Target, bacilliredoxin SRU_1493 from bacteria: MPYPKQMVEPMRKELTQLGVEELRTPDEVDAAFDQAEDETMLLVINSVCGCAAGNARPAVAKAKDATDHHPDRYLTVFAGQDLEATERTREYLAGIPPSSPFFALFRDGQPVYVVERKHIEGRNADVIARDLVEAFEAYCGDEEPPADAPSRPDPSSSGEGLPSTFQSIT

Starting nanobody, numbered sequentially along its chain: EVQLVESGGGLVQPGGSLTLSCAASGFTVSSYVMAWYRQAPGKKRELVAAILTGGRTGYMDSVKGRFTISRDNAKNSVYLQMNSLRAEDTAVYYCARKDDEDGRVLSWGQGTLVTVSS

Co-folded model of the target and the binder:
């Protein structure tokens, strides 16, 4: 039972006006991942929550402006609205607990860096954008990622300490 | 124990008004997306109005401008003010508690009947 279209349409547009491709069906999700070999992709799981509005969506704009190192594609699904597309997307994130808003950076179809809701709540968009830029610079170049490239935000960075990282994504 | 108890339904003439109330217990209404749904006979249950954790509201197109969802945190209650009622607003109205991450309805009320008839 989806939210009213007019409630969510501005939230969709915040990402699509930045050139983020919105995936609304499981087939569209599969098509995006069928192209994932030799590519980097940022997946944004959109949400109606306040931390998506104040933090996660603005962080995408800031990250895109702050670096020359970009994923080859930016993608989004809307949690709580496009239910089947979101569920299908989470099958590509097996082993990572579901949350929204959420970011995953994929390299060659495998998640290499994630930002979960707990890394977004209570942190402003500038801090989240810095996390994304660091991930893009580590993973989105032609070279092998550094051996010590993080898979999650560093709790000791300019955002105050997030104590834990989840298990290896790969 | 989570409970949602709707009240305020009844028979009203077209152009009239009603206020629906949803008294919540077992959780804090401001910590969830709260919503009103309705189900007319032979139709699918549909979302009418929602209030997000931060207080932003949204409405289906056919009720926008006529219905207002609100929340009273002190009474742990959610309301639906329905004005300019039409025959097509006749339905059972349900209060719902929704997860703000995946939009899943976690709890339903029992429903309250609204009949708009001359």
């Amino acid at each position: 039972m989806p939210y009213p279209k007019q409630m969510v349409e501005p939230m969709r547009k915040e990402l699509t006006q930045l050139g983020v491709e919105e995936l609304r069906t499981p087939d569209e999700v599969d098509a995006a991942f069928d192209q994932a070999e030799d590519e980097t992709m940022l997946l944004v799981i959109n949400s109606v929550c306040g931390c998506a509005a104040g933090n996660a969506r603005p962080a995408v704009a800031k990250a895109k402006d702050a670096t020359d190192h970009h994923p080859d594609r930016y993608l989004t699904v809307f949690a709580g609205q496009d239910l089947e597309a979101t569920e299908r997307t989470r099958e590509y994130l097996a082993g990572i607990p579901p949350s929204s808003p959420f970011f995953a950076l994929f390299r060659d179809g495998q998640p290499v860096y994630v930002v979960e809701r707990k890394h977004i709540e209570g942190r402003n968009a500038d801090v989240i954008a810095r996390d994304l830029v660091e991930a893009f610079e580590a993973y989105c170049g032609d070279e092998e990622p550094p051996a010590d490239a993080p898979s999650r935000p560093d709790p000791s960075s300019s955002g105050e300490g997030l104590p834990s990282t989840f298990q290896s994504i790969t | 124990e989570v409970q949602l108890v709707e009240s305020g339904g009844g028979l009203v003439q077209p152009g009239g008004s009603l206020t629906l109330s949803c008294a919540a217990s077992g959780f804090t209404v401001s910590s969830y997306v709260m919503a009103w749904y309705r189900q007319a006979p032979g139709k699918k249950r549909e979302l009418v109005a929602a209030i997000l954790t931060g207080g932003r509201t949204g409405y289906m197109d056919s009720v926008k401008g006529r219905f207002t969802i609100s929340r009273d945190n002190a009474k742990n209650s959610v309301y639906l003010q329905m004005n300019s009622l039409r025959a097509e607003d006749t339905a059972v109205y349900y209060c719902a508690r929704k997860d703000d991450e995946d939009g899943r309805v976690l709890s339903w009320g029992q429903g309250t009947l609204v009949t708009v008839s001359s």

All structures and effects on binding described here are computational predictions, and none has been checked by experiment.

## Variant 1: K98L

Lys98, in the binder's CDR3, rests against target Tyr3. Replacing it with leucine is predicted to be harmful, so the starting design stays. The variant cannot be placed reliably on the target, leaving its contacts unknown. Lysine may suit this site because its flexible chain can follow the tyrosine ring while its charged tip stays hydrated.

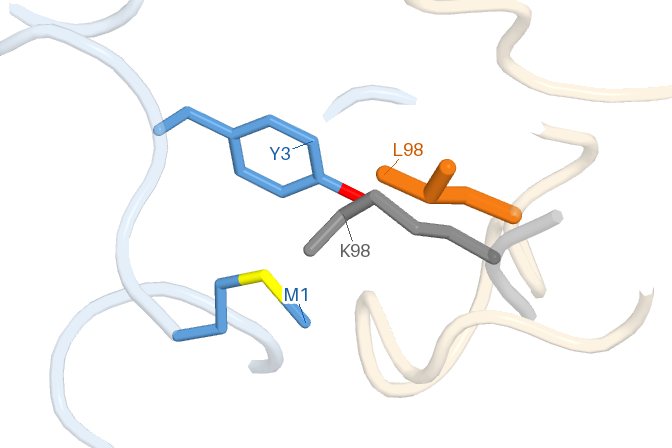
K98L beside target Met1 and Tyr3, with the old side chain in gray, the new one in orange and target residues in blue. Dashes in these pictures mark polar contacts in a single prediction; the discussion ignores those that don't recur across predictions.

## Variant 2: G58I

This change puts isoleucine in place of CDR2 Gly58, which grazes target Pro4 and Met7. It is predicted to be harmful and is not kept. No dependable model of the complex emerges. The binder's backbone may lie too close to the target here to admit a branched side chain.

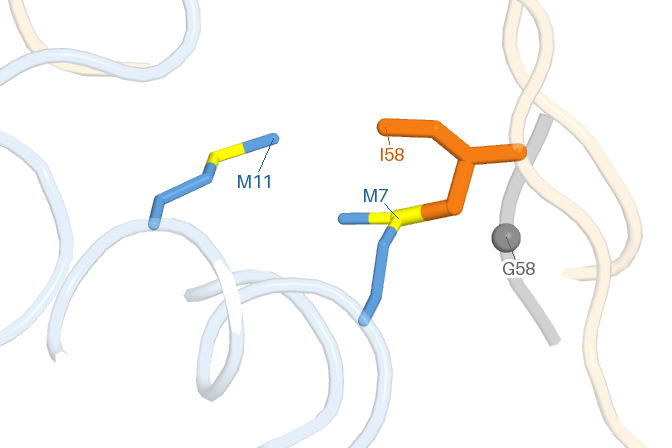
G58I with target Met7 and Met11.

## Variant 3: G54T

Gly54 of CDR2 has no consistent contact with the target. Threonine here is predicted to be very helpful, and the variant becomes the best design so far. Thr54 only brushes target Gly50, too little to explain so large a gain. One possibility is that a β-branched residue steadies a loop that glycine leaves flexible.

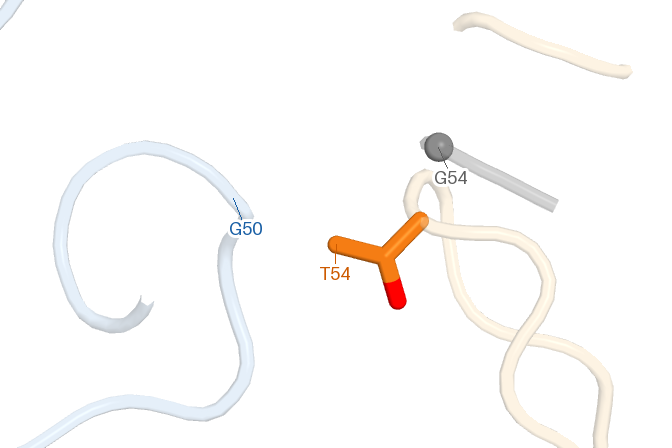
G54T with target Gly50.

## Variant 4: Y59M

Methionine replaces CDR2 Tyr59, which lightly contacts target Pro4 and Gln6. The change is predicted to be helpful and is carried forward with G54T.

Met59 retains only a light contact with Pro4, but the packing around it shifts. Binder Ala50 gains packing against target Tyr3, and binder Met60 settles on target Pro4 as binder Leu47 leaves it. The benefit may come from this adjustment around the target's N-terminus more than from any direct contact of Met59.

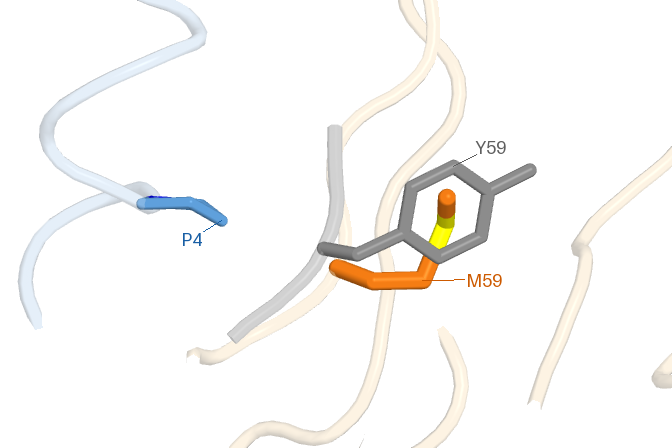
Y59M with target Pro4.

## Variant 5: D102I

Asp102 of CDR3, in marginal contact with target Gly80 and Leu83, becomes isoleucine. Relative to the best design so far, G54T+Y59M, this is predicted to be very harmful. Ile102 skims target Arg90, Pro98 and Ser100 without packing firmly. The loop may depend on aspartate's charge or compact polar side chain to hold its shape.

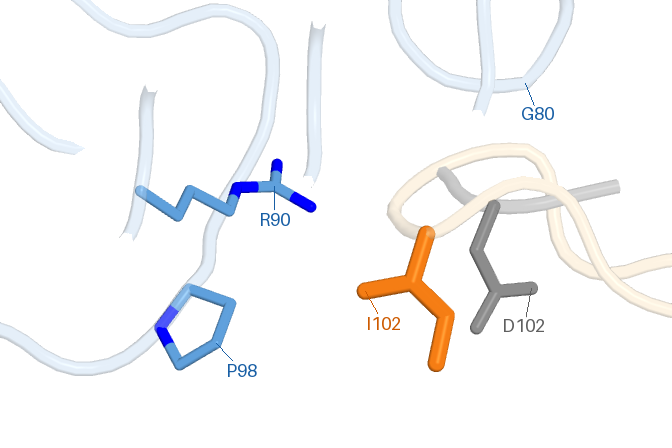
D102I with target Gly80, Arg90 and Pro98.

## Variant 6: K98F

Binder Lys98, which lies against target Tyr3, is changed to phenylalanine. The ring is predicted to be strongly harmful. Phe98 still packs against Tyr3, but binder Asp100 loses both its backbone hydrogen bond to target Ser47 and its packing against Cys49. Together with K98L, this suggests that lysine supports the arrangement of CDR3 in a way that hydrophobic contact alone does not.

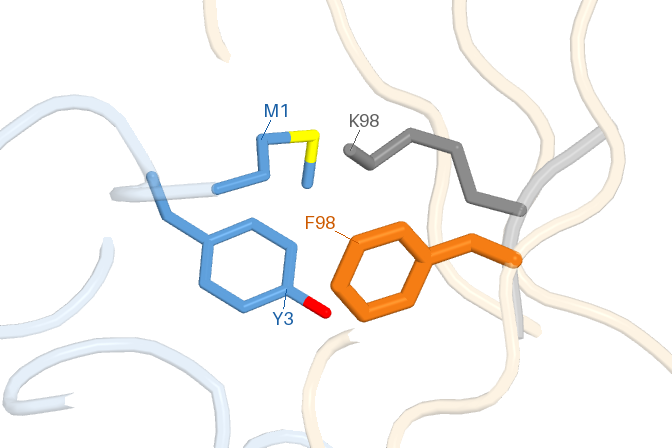
K98F with target Met1 and Tyr3.

## Variant 7: G58S

Serine takes the place of binder Gly58, a glancing neighbor of target Pro4 and Met7. This is predicted to be very harmful, and the binder finds no reliable position on the target. Since serine is small and polar, hydrophobicity is unlikely to be the shared problem with G58I. The site may need glycine's lack of a side chain or its backbone freedom.

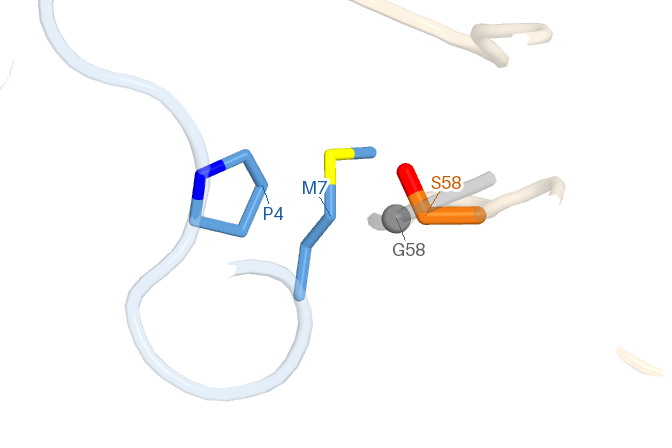
G58S with target Pro4 and Met7.

## Variant 8: G58R

Here binder Gly58, just touching target Pro4 and Met7, becomes a long, positively charged arginine. The change is predicted to be severely harmful. The modelled complex is too uncertain to assign contacts. Arginine's flexibility apparently does not relieve the crowding, and neither of these nonpolar target residues complements its charge.

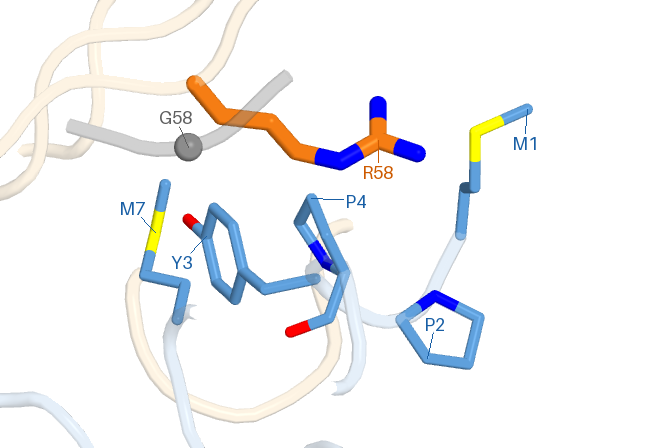
G58R with target Met1, Pro2, Tyr3, Pro4 and Met7.

## Variant 9: D102Y

Tyrosine replaces binder Asp102, which brushes target Gly80 and Leu83, and is predicted to be very harmful. Tyr102 packs against target Pro98. However, binder Asp100 and Glu101 lose their backbone hydrogen bonds to target Ser47 and Ser100, respectively, and Asp100 no longer packs against target Cys49. The new contact seems to cost CDR3 its seating, consistent with a structural role for Asp102.

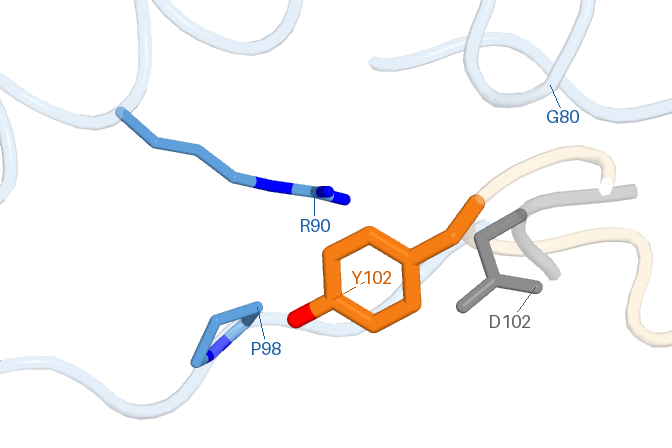
D102Y with target Gly80, Arg90 and Pro98.

## Variant 10: T53R

Thr53 of CDR2 makes faint contact with target Cys49 and Gly50. An arginine at this position is predicted to be harmful. Arg53 forms a salt bridge with target Glu121 but also approaches target Arg117. Repulsion between the two positive charges may outweigh the new ion pair, which shows why the neighbors of a charged partner matter.

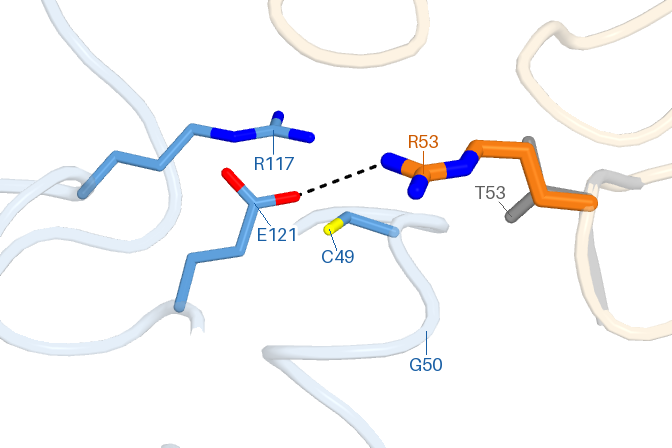
T53R with target Cys49, Gly50, Arg117 and Glu121.

## Variant 11: G103L

Gly103 of CDR3, which grazes target Tyr3 and Gly80, becomes leucine. This change is predicted to be strongly harmful.

Leu103 packs against target Met1, Pro2, Tyr3, Gly80 and Leu83. Binder Thr53 also gains a hydrogen bond to the backbone of target Gly50, and binder Met60 gains packing against target Met1. These added contacts do not explain the outcome. Leucine may overfill the space, or the loop may need a conformation that favors glycine.

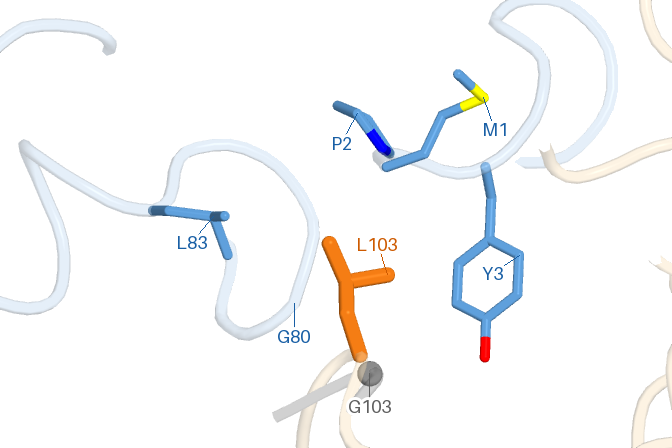
G103L with target Met1, Pro2, Tyr3, Gly80 and Leu83.

## Variant 12: T54N

In the best design so far, binder Thr54 packs against Thr170 at the target's C-terminus. Exchanging it for asparagine is predicted to be harmful, so threonine stays. Asn54 has no persistent target contact, although binder Leu47 gains packing against target Tyr3. Both side chains are polar, so threonine's advantage probably lies in its methyl group and β-branched shape.

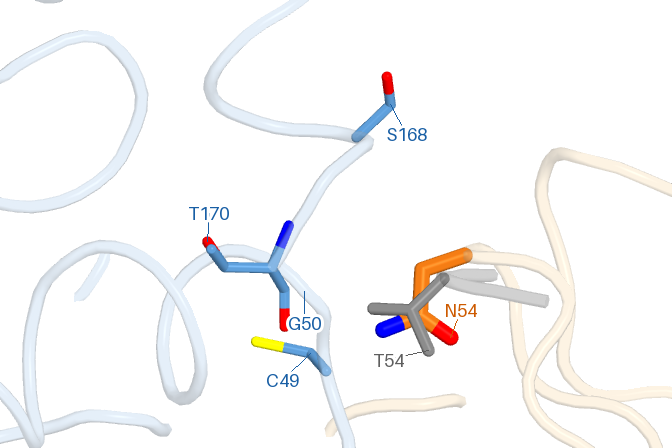
T54N with target Cys49, Gly50, Ser168 and Thr170.

## Variant 13: V33F

Val33 of CDR1 sits against target Tyr3 and is changed to phenylalanine. The variant's new ring is predicted to be very harmful, and no trustworthy bound arrangement is obtained. Aromatic rings can pack well together, but the space that valine fills beside Tyr3 is probably too small for one.

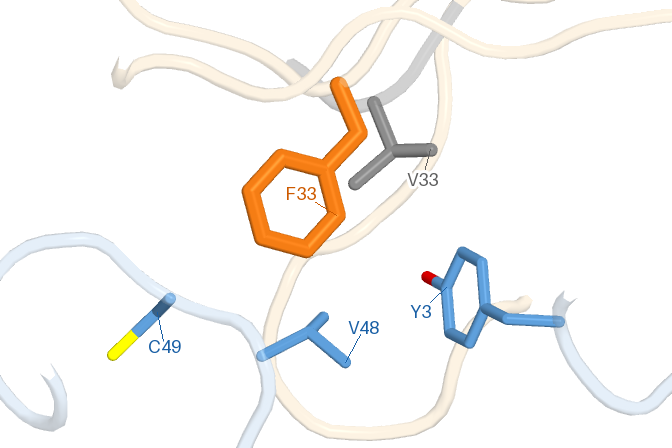
V33F with target Tyr3, Val48 and Cys49.

## Variant 14: D99S

Asp99 of CDR3, in light contact with target Tyr3, becomes serine. This is predicted to be helpful, making G54T+Y59M+D99S the best design so far. Ser99 touches Tyr3 just as lightly, so the contacts do not account for the gain. Removing one charge from a run of acidic binder residues may ease repulsion within the loop or lower the cost of shedding water on binding.

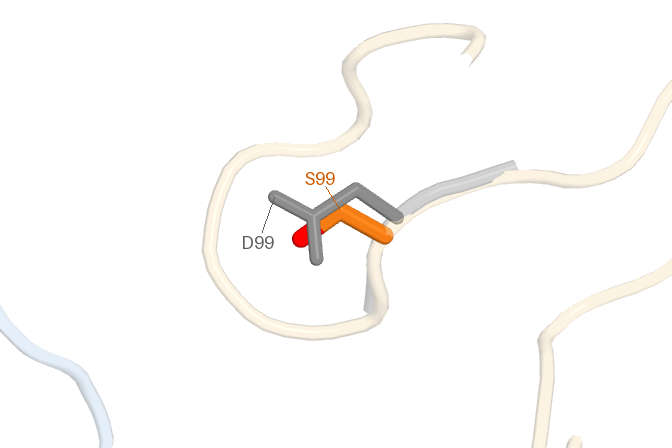
D99S, with no target residue close enough to be drawn.

## Variant 15: G103I

Isoleucine replaces binder Gly103, which just reaches target Tyr3 and Gly80. Against the updated best design so far, it is predicted to be very harmful. Ile103 packs against target Met1, Gly80 and Leu83. As with leucine, extra packing brings no net benefit, strengthening the inference that this part of CDR3 needs glycine's small size or flexibility.

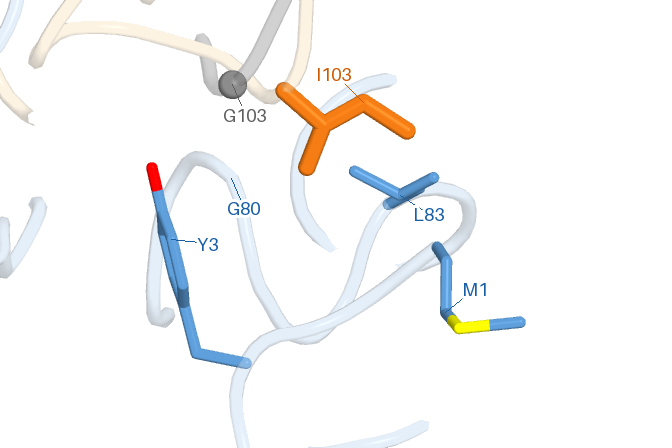
G103I with target Met1, Tyr3, Gly80 and Leu83.

## Variant 16: G58Y

Binder Gly58, with its faint contacts to target Pro4 and Met7, is changed to tyrosine. The change is predicted to be severely harmful, and the complex cannot be modelled with confidence. Aliphatic, small polar, charged and aromatic replacements all fare worse than glycine, which points to a limit set by space or backbone geometry.

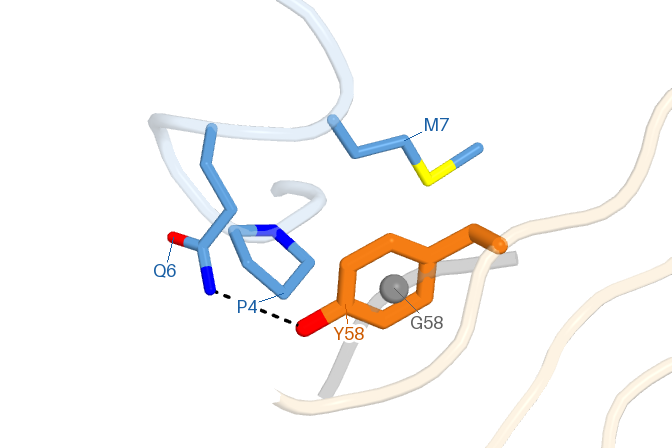
G58Y with target Pro4, Gln6 and Met7.

## Variant 17: V33L

Leucine adds one carbon to binder Val33, a packing partner of target Tyr3, and moves its branch point outward. It is predicted to be very harmful.

Leu33 keeps the Tyr3 contact, while binder Leu47 and Arg56 gain packing against target Pro4 and Pro10, respectively. However, binder Ala50 and Lys98 both lose their packing against Tyr3. A longer side chain probably pushes the tyrosine away from its other partners, in line with the size limit suggested by V33F.

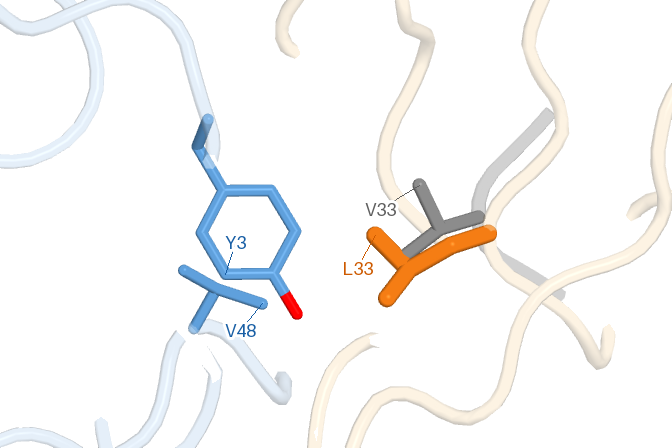
V33L with target Tyr3 and Val48.

## Variant 18: A50F

Ala50 of CDR2 presents its methyl group to target Tyr3. Phenylalanine in its place is predicted to be strongly harmful and is not kept. The variant has no reliable placement on the target. The added ring probably occupies space that Tyr3 needs.

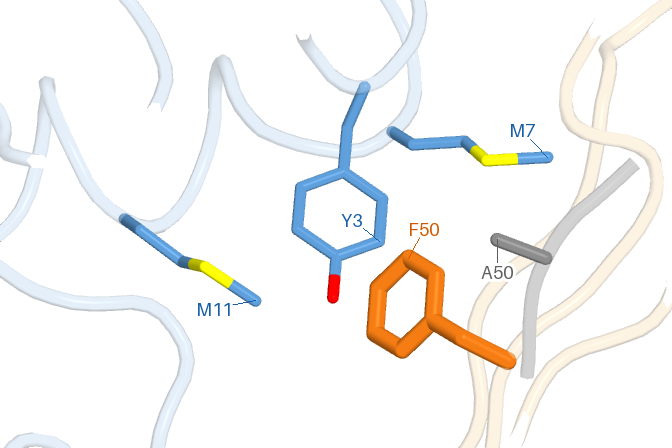
A50F with target Tyr3, Met7 and Met11.

## Final design and target preferences

The best design overall is G54T+Y59M+D99S: EVQLVESGGGLVQPGGSLTLSCAASGFTVSSYVMAWYRQAPGKKRELVAAILTTGRTGMMDSVKGRFTISRDNAKNSVYLQMNSLRAEDTAVYYCARKSDEDGRVLSWGQGTLVTVSS

It is predicted to bind far better than the starting design, and its interface is modelled with confidence.

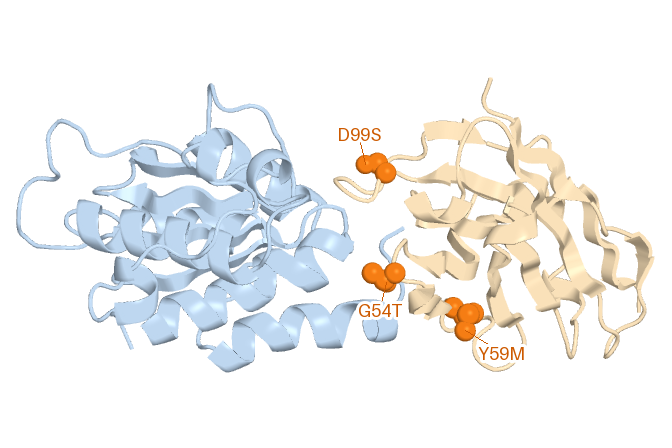
The whole final complex, with the target in pale blue, the binder in pale orange and the side chains of G54T+Y59M+D99S as orange spheres.

The predictions favor a binder that fits closely around the target's N-terminal segment. Binder Val33, Leu47, Ala50 and Lys98 all pack against target Tyr3, and binder Met60 covers target Pro4. Binder Leu52 lies against target Met7 and Val48, while binder Arg56 packs against Met7 and hydrogen bonds to the backbone of target Gln6 and Met7. Around Tyr3, the preferred side chains are compact and nonpolar at binder positions 33 and 50, with lysine favored over leucine or phenylalanine at 98.

CDR3 supplies a second, more polar anchor. Binder Asp100 makes a backbone hydrogen bond to target Ser47, packs against Cys49 and forms a salt bridge with Arg117. Binder Glu101 hydrogen bonds to target Ser100 and rests against Arg117. Neither binder position is varied, so their importance is inferred from the modelled contacts alone.

The predicted gains come from binder positions with little direct contact: a β-branched threonine at 54, a flexible methionine at 59 and a small, neutral serine at 99. Light contact does not make a position free to change, however, since the predictions also favor keeping binder Gly58, Asp102 and Gly103. They disfavor added bulk around target Tyr3, an arginine at binder position 53 near target Arg117, and new packing gained at the expense of CDR3's backbone hydrogen bonds.